Interviewer: The target is an ester cyclase from Actinomycetes, with this sequence: MSIEVNKEVARRYYEEFVNQRRLDVVDEIIAEDAVDEAAGGQGRDGFRQHATWLWETVEDVRTTITELVAEDDRVVVYWRMDGVHRGNMFGVPGTGRRFVGHSVSHLTFRDGQVVRYRVLPDRLGILQQVTP

The starting minibinder is: SFTDEDDEELFRRVKPYLSEDAFNILFYNIKASETDEEKAANAEYFKEKFTKKYPGYAKEIAEIFDEFLAKR

Modelled complex:
Amino acid sequence: MSIEVNKEVARRYYEEFVNQRRLDVVDEIIAEDAVDEAAGGQGRDGFRQHATWLWETVEDVRTTITELVAEDDRVVVYWRMDGVHRGNMFGVPGTGRRFVGHSVSHLTFRDGQVVRYRVLPDRLGILQQVTP
Amino acid sequence: SFTDEDDEELFRRVKPYLSEDAFNILFYNIKASETDEEKAANAEYFKEKFTKKYPGYAKEIAEIFDEFLAKR
Repeated sequence: MSIEVNKEVARRYYEEFVNQRRLDVVDEIIAEDAVDEAAGGQGRDGFRQHATWLWETVEDVRTTITELVAEDDRVVVYWRMDGVHRGNMFGVPGTGRRFVGHSVSHLTFRDGQVVRYRVLPDRLGILQQVTP
Repeated sequence: SFTDEDDEELFRRVKPYLSEDAFNILFYNIKASETDEEKAANAEYFKEKFTKKYPGYAKEIAEIFDEFLAKR
């Protein structure tokens, strides 16, 4: 699969799956044996669990891709989220504060589907906004 | 120290008491914890939240979480 296909799938992850809450997109863009490294590798259900957590934890969440860099079977996504800190996040119960969280995600692809997902959020940047 | 087996035992034992969404939120918070201290703090938070949300099973839920926390 081309780098351009992988970048398009990465865009669908954030814009369709997450922003539009389209759980059906998981079956199209995530490999059945895929690993979400934050959640310990639970296939497609692990990705649904991660998204459900996000939707419940950050009220009115919307993600924005700021940059995509791709090589071979990998895409690195620079993105941010805007929303309200409503649920338990990074060990901190919801504060009701609006924040902007910046993250970098590394996605690995096989045949145009995600097989590995790793996100590195700017935890300190978020925590400084919600617990000033 | 918490092990993966400890996490899976917590999940297996508590899942019958929780809605699907409550379980998903618990699962992700426990698995995404970076340290034993963070994981314990998350477990304490959910113990309190779920015993209040499901008072008819509060004793069973609290016992499950207390046994998990004892693995720390």

All structures and effects discussed here come from computation, not from laboratory measurement.

The first trial changes the binder by Asn29Asp + Tyr45Asp. What happens?

Designer: The modelled interaction gets weaker. The changes add negative charge to helices 2 and 3 and remove an aromatic ring. Neither this variant nor the starting design can be placed reliably on the target, so contacts offer no explanation. The starting design remains the template, the best design so far, on which the next trial is built.

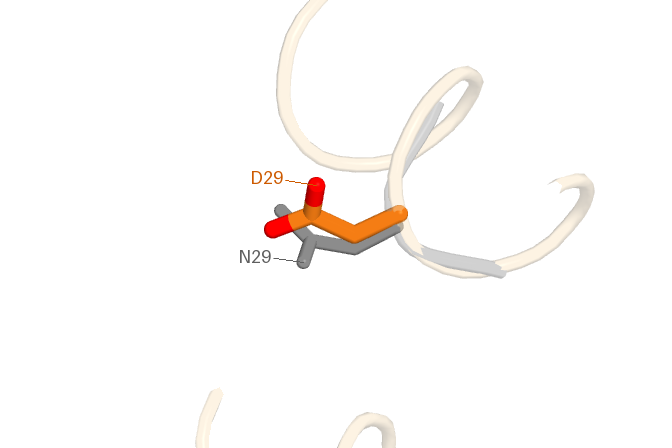
Asn29Asp, with the old side chain in gray and the new one in orange; target residues, blue in these close-ups, are too distant to appear here. These views use one predicted model apiece and draw its polar contacts as dashes; the description keeps to bonds found in a majority of the models.

Interviewer: What about Phe23Trp + Ala32Phe + Phe46Tyr?

Designer: It is predicted to bind worse. Helix 2 gains aromatic bulk at two positions and a ring on helix 3 gains a hydroxyl, but the binder's placement stays uncertain.

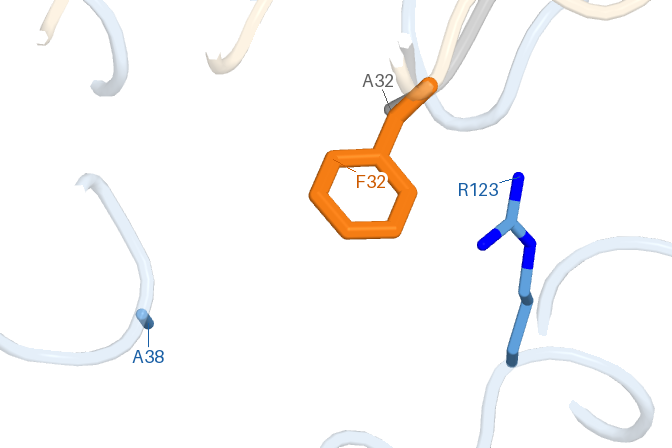
Ala32Phe with target Ala38 and Arg123, the old binder overlaid on the new pose.

Interviewer: How does Phe23Val + Asn24Gly + Phe46Glu fare?

Designer: Predicted binding is about the same, and the template stays. Two helix 2 residues shrink, and an acid replaces a ring on helix 3. With no dependable pose before or after, this says little about what those positions tolerate in a formed interface.

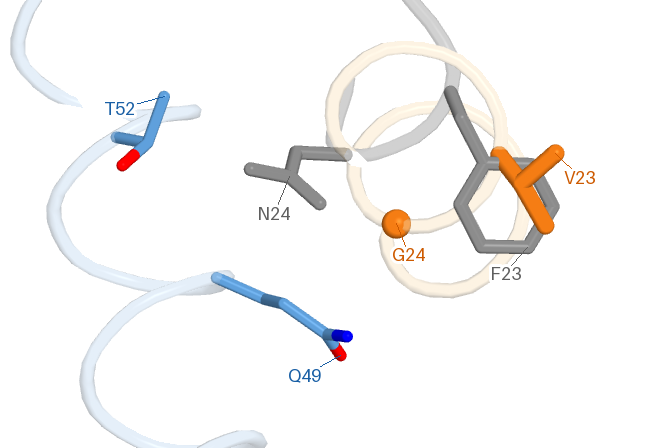
Asn24Gly and Phe23Val with target Gln49 and Thr52.

Interviewer: And Tyr28Glu + Glu34Met?

Designer: That pair weakens the modelled interaction. An aromatic residue on helix 2 becomes acidic, while the following loop trades an acid for a nonpolar side chain. No clear docking arrangement emerges.

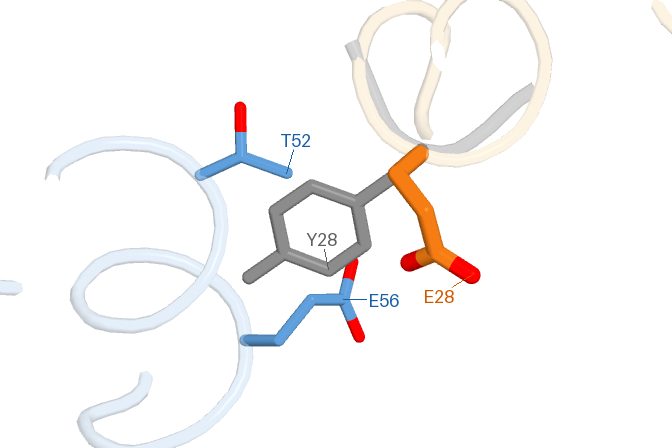
Tyr28Glu with target Thr52 and Glu56, the old binder overlaid on the new pose.

Interviewer: What comes of Glu34Met + Glu38Arg?

Designer: This variant is also predicted to bind worse. It removes negative charge from the loop and reverses a charge early in helix 3. The shift toward positive charge may be unfavorable, though there are no trustworthy contacts to check that against.

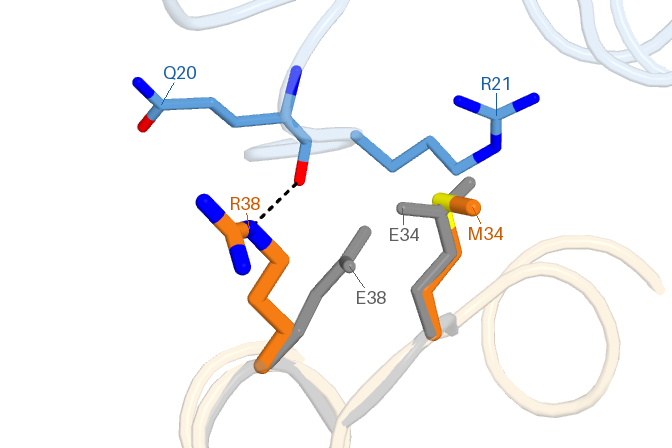
Glu38Arg and Glu34Met with target Gln20 and Arg21, the old binder overlaid on the new pose.

Interviewer: What does Phe23Val + Asn29Gly + Glu38Ala do?

Designer: The modelled interaction is weaker than the template's. All three changes trim side chains on helices 2 and 3, and glycine tends to loosen a helix. Where the binder sits is still unresolved, and so is the cause.

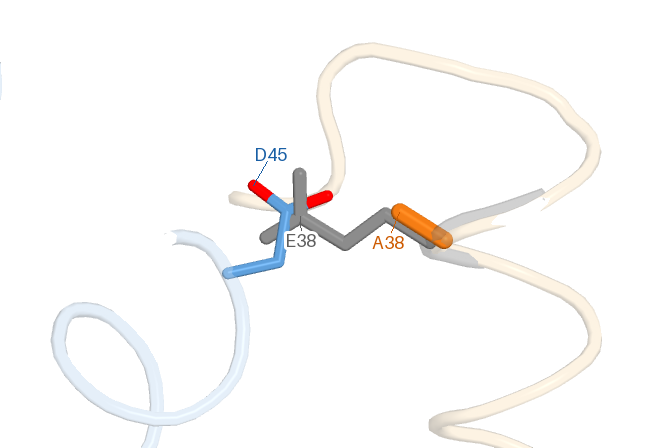
Glu38Ala with target Asp45, the old binder overlaid on the new pose.

Interviewer: How about Lys31Asn + Glu38Asn?

Designer: Predicted binding gets worse. A positive residue on helix 2 and a negative one on helix 3 both become short, neutral amides, which are less suited to helices. The model again settles on no definite interface.

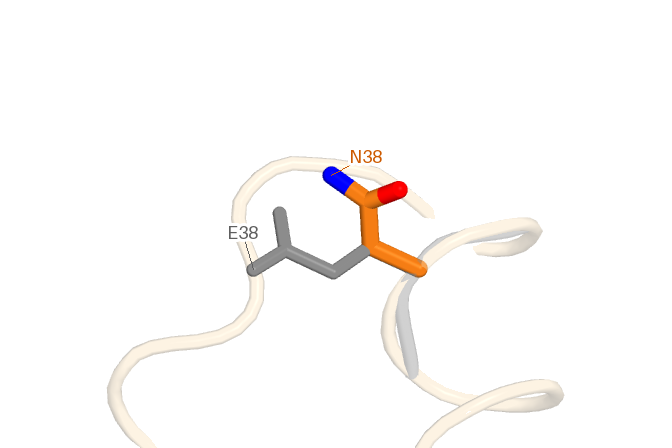
Glu38Asn, the old binder overlaid on the new pose, with no target residue near enough to draw.

Interviewer: What is the result of Phe23Lys + Asn24Gln + Lys31Leu?

Designer: A weaker modelled interaction. In effect, a positive charge and a hydrophobic side chain trade places along helix 2, while the amide at position 24 lengthens. The pose is too doubtful to show which matters.

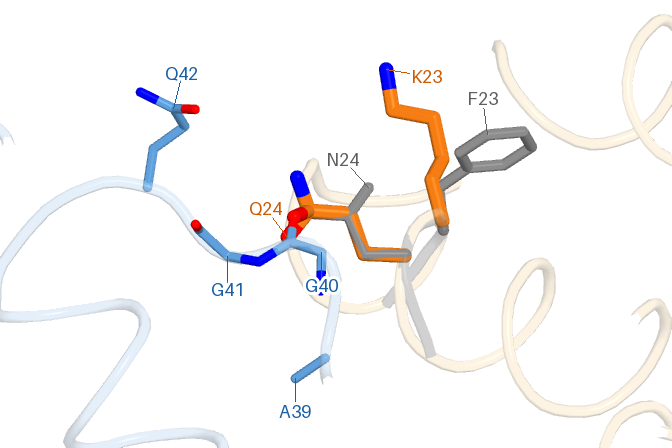
Asn24Gln and Phe23Lys with target Ala39, Gly40, Gly41 and Gln42, the old binder overlaid on the new pose.

Interviewer: And the trial with Asn29Gln + Glu38Met?

Designer: It is expected to bind worse, still without a reliable placement. A helix 2 amide lengthens and helix 3 loses an acid. Every variant so far that replaces the binder's Glu38 falls behind, although each carries other changes too.

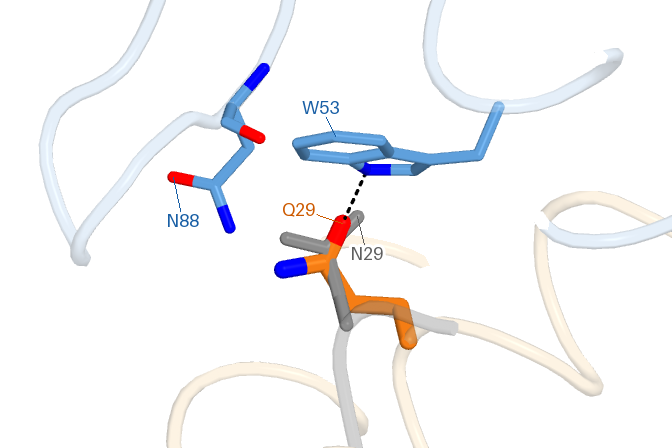
Asn29Gln with target Trp53 and Asn88.

Interviewer: What follows from Asn24Asp + Lys31Tyr?

Designer: The interaction weakens in the model. Helix 2 becomes more negative, gaining an acid and exchanging a lysine for a ring. There are no firm contacts to interpret.

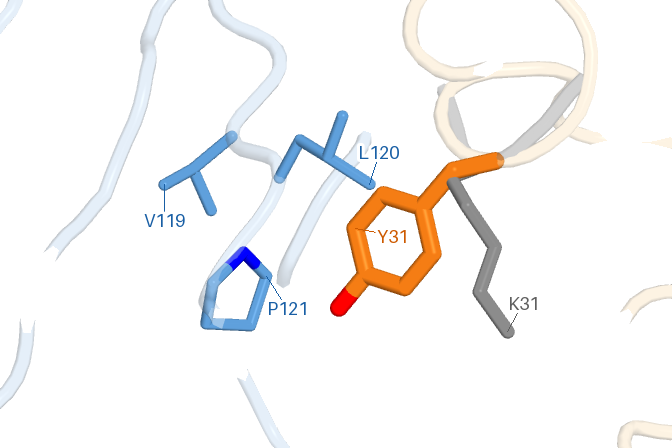
Lys31Tyr with target Val119, Leu120 and Pro121, the old binder overlaid on the new pose.

Interviewer: How does Asn24Phe + Tyr28Trp + Asn42Asp compare?

Designer: It is predicted to bind worse. More aromatic surface on helix 2, together with a new acid on helix 3, does not give the binder a defined seat. The template is still the starting design.

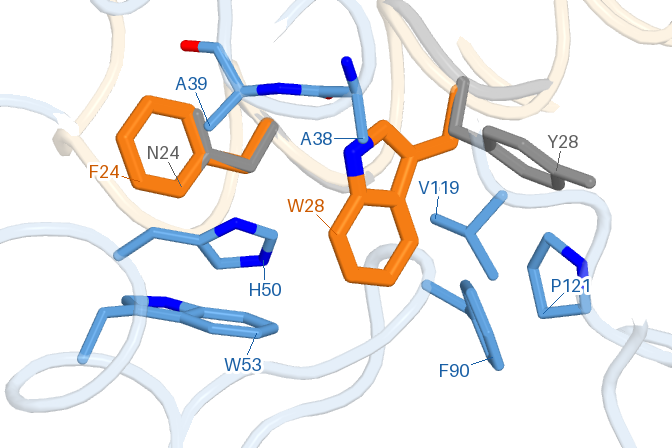
Tyr28Trp and Asn24Phe with target residues including Ala39, His50, Trp53 and Phe90, the old binder overlaid on the new pose.

Interviewer: What about Ser1Gly + Ile25Val + Lys31Arg?

Designer: The modelled interaction gets stronger, and this becomes the template. The binder now has a well-defined pose. On helix 2, its Val25 rests against Thr52, Trp53 and Glu56 in a target helix. Its Arg31 lies against Ala39 in a target loop and hydrogen bonds to that residue's backbone. Gly1, at the binder's tip, makes no lasting contact.

Valine is one carbon smaller than isoleucine and may let the helices approach more closely. Arginine has more reach and more hydrogen bond donors than lysine, which suits an exposed loop backbone. Both explanations are inferences, since the changes arrive together.

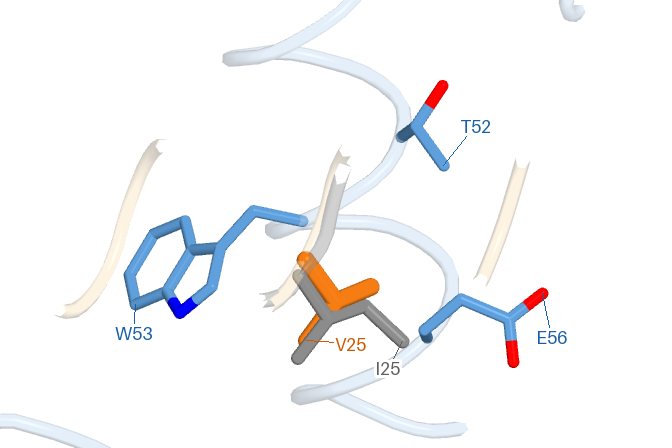
Ile25Val with target Thr52, Trp53 and Glu56.

Interviewer: On that template, what does Arg31Ile + Glu38Met do?

Designer: It is predicted to bind far worse, so the template is kept. The defined pose disappears. Isoleucine's side chain cannot reproduce the hydrogen bond from the binder's Arg31 to target Ala39, and methionine cannot form the salt bridge that the binder's Glu38 makes with target Arg123. Either loss, or both, could unseat the binder.

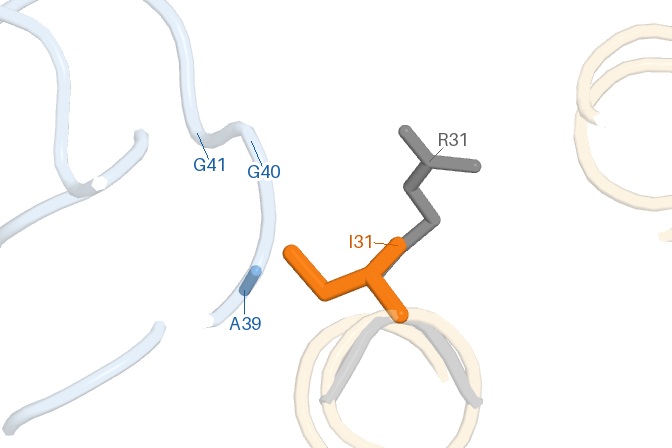
Arg31Ile with target Ala39, Gly40 and Gly41, the variant overlaid on the earlier design's pose.

Interviewer: And Phe11Leu + Ala32Ser?

Designer: This one is predicted to bind better, and both changes join the template. At the end of helix 2, the binder's Ala32 only grazes target Ala38, Ala39 and Arg123, whereas Ser32 hydrogen bonds to Arg123 through its own backbone. Alanine has the same backbone, so a small shift in position is a plausible cause. The binder's Phe46 also comes into contact with target Asn88. Position 11, on helix 1, has no consistent target contact as either residue, but it could act through the binder's fold.

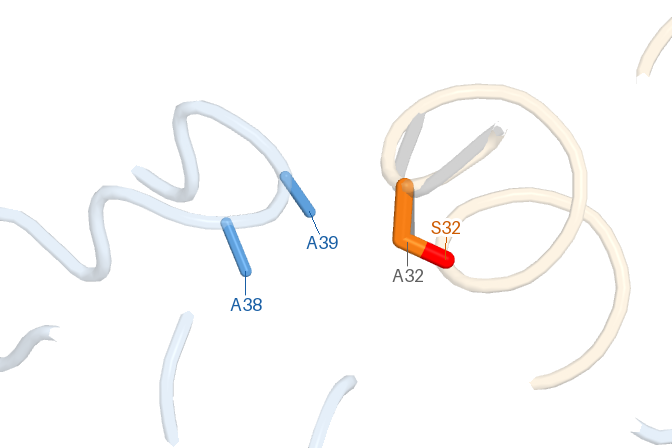
Ala32Ser with target Ala38 and Ala39.

Interviewer: What happens with Asn42Gly + Phe46Leu?

Designer: The modelled interaction gets much stronger, making this the new template. Yet both helix 3 positions give up contacts. The binder's Asn42 hydrogen bonds to target Asn88 and the backbone of target Gly91, while Gly42 merely brushes Asn88. Its Phe46 leans on that same asparagine, while Leu46 has no persistent contact.

The gains come elsewhere: the binder's Phe27 meets target Gly41, its Ser32 meets target Ala38, and its Ala41 meets target Gly91. Smaller side chains may let both helices settle more closely against the target's loops, outweighing the lost hydrogen bonds. The trial does not separate the two changes.

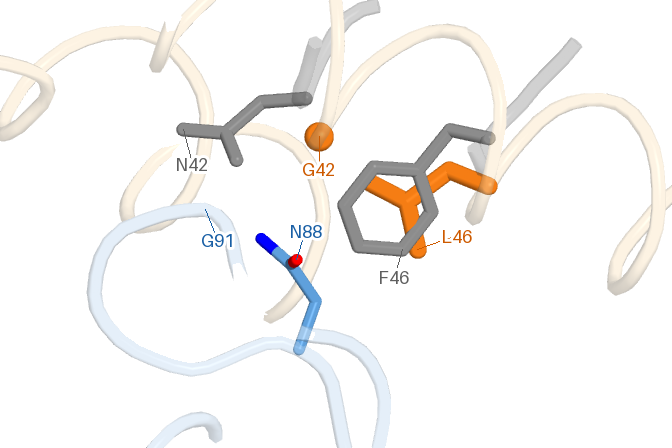
Asn42Gly and Phe46Leu with target Asn88 and Gly91.

Interviewer: How does Glu34Lys + Glu38Phe fare?

Designer: Predicted binding is far worse, and neither change is kept. In the template, the binder's Glu34 in the loop and Glu38 on helix 3 both form salt bridges with target Arg123. Lys34 still touches that arginine but puts positive charge beside it. Phe38 loses the salt bridge and contacts target Gly91 instead of Phe90.

The binder's Ser32 also loses its packing with target Ala38, although its Asn29 gains a hydrogen bond to the backbone of target Asn88. Turning attraction into repulsion around Arg123 is the likeliest explanation.

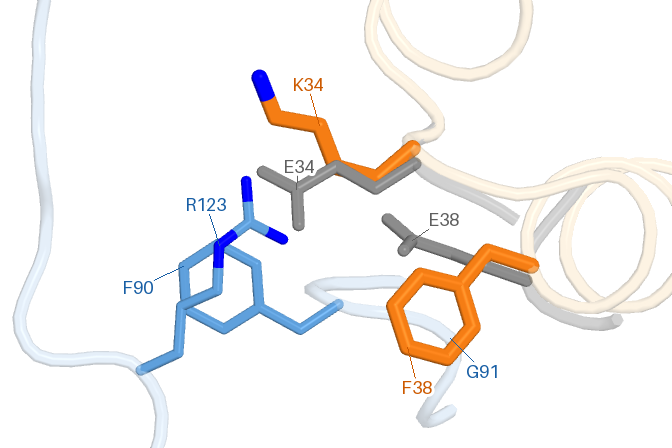
Glu38Phe and Glu34Lys with target Phe90, Gly91 and Arg123.

Interviewer: What comes of Arg31Gly + Ala41Asn?

Designer: The modelled interaction is essentially unchanged, so the template stands. On helix 2, the contact of Arg31 with target Ala39 gives way to a faint touch of Gly31 on target Ala38 and Ala39. On helix 3, Asn41 keeps alanine's contact with target Gly91 and adds a hydrogen bond to its backbone.

The binder's Asn29 also gains contact with target Trp53 and a hydrogen bond to the backbone of target Asn88, and its Ser32 backbone bonds to target Arg123 again. Gains may be offsetting a loss. In this setting, at least, arginine at position 31 is dispensable.

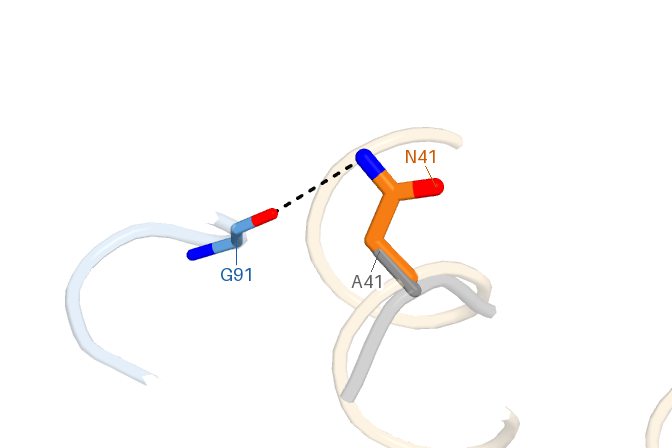
Ala41Asn with target Gly91.

Interviewer: What about Phe27Tyr + Ser32Thr?

Designer: The variant is predicted to bind much worse and is set aside. Both are small additions to helix 2. The binder's Phe27 touches target Gly41 and Gln49, but Tyr27 keeps only Gln49. Its Thr32 contacts target Ala38 and Ala39 just as serine does, while its Val25 loses contact with target Thr52. The extra hydroxyl or methyl may nudge a closely fitted helix out of place, though these modest contact losses do not fully explain so large a drop.

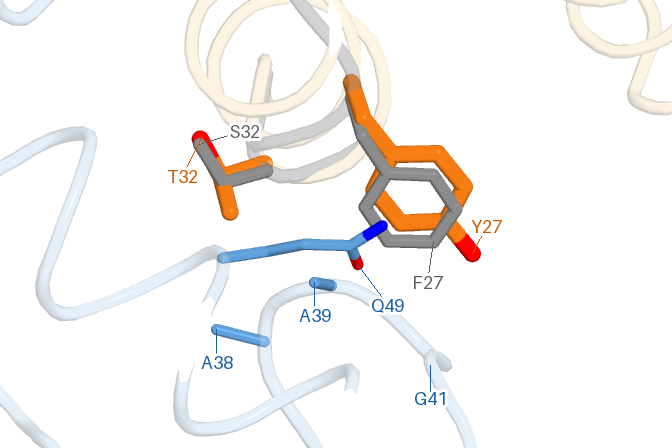
Phe27Tyr and Ser32Thr with target Ala38, Ala39, Gly41 and Gln49.

Interviewer: Which design is best overall?

Designer: The template carrying Ser1Gly + Phe11Leu + Ile25Val + Lys31Arg + Ala32Ser + Asn42Gly + Phe46Leu. It is predicted to bind far better than the start, and its interface is modelled with confidence.

Its sequence is: GFTDEDDEELLRRVKPYLSEDAFNVLFYNIRSSETDEEKAAGAEYLKEKFTKKYPGYAKEIAEIFDEFLAKR

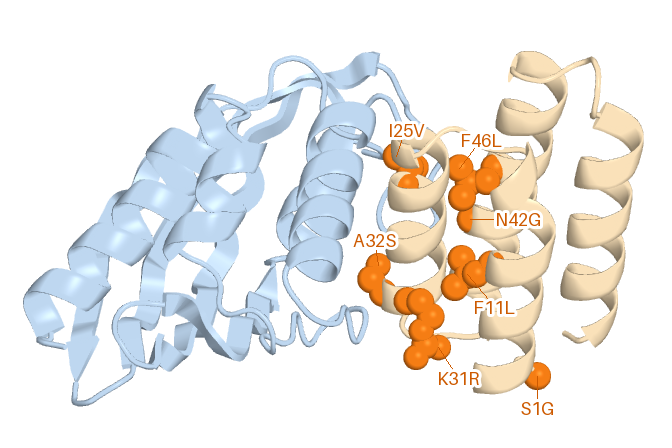
The whole final complex, with the target in pale blue, the binder in pale orange and side chains that differ from the start as orange spheres.

Interviewer: What does this target want from a binder?

Designer: The predictions favor a closely fitted helix 2. The binder's compact, nonpolar Val25 covers target Thr52, Trp53 and Glu56. Its aromatic Tyr28 lies against target Ala39, His50 and Trp53 and hydrogen bonds to the histidine, and its Phe27 spans target Gly41 and Gln49. Among its amides, Asn24 touches target Gln49 and Thr52, and Asn29 hydrogen bonds to target Asn88. Beside the target's Ala38 and Ala39, a small serine suits position 32, while arginine at 31 fits but appears replaceable.

They also favor acids at binder positions 34 and 38, facing target Arg123. Along helix 3, the binder's Tyr45 lays its ring against target Gly87, Asn88 and Pro93, and alanine or asparagine at 41 meets target Gly91. Reduced bulk at 42 and 46, taken together, is preferred even at the cost of hydrogen bonds.

The predictions argue against removing those acids, placing positive charge near target Arg123, or enlarging binder positions 27 and 32 together. Since every trial combines changes, the preference at any single position remains an inference.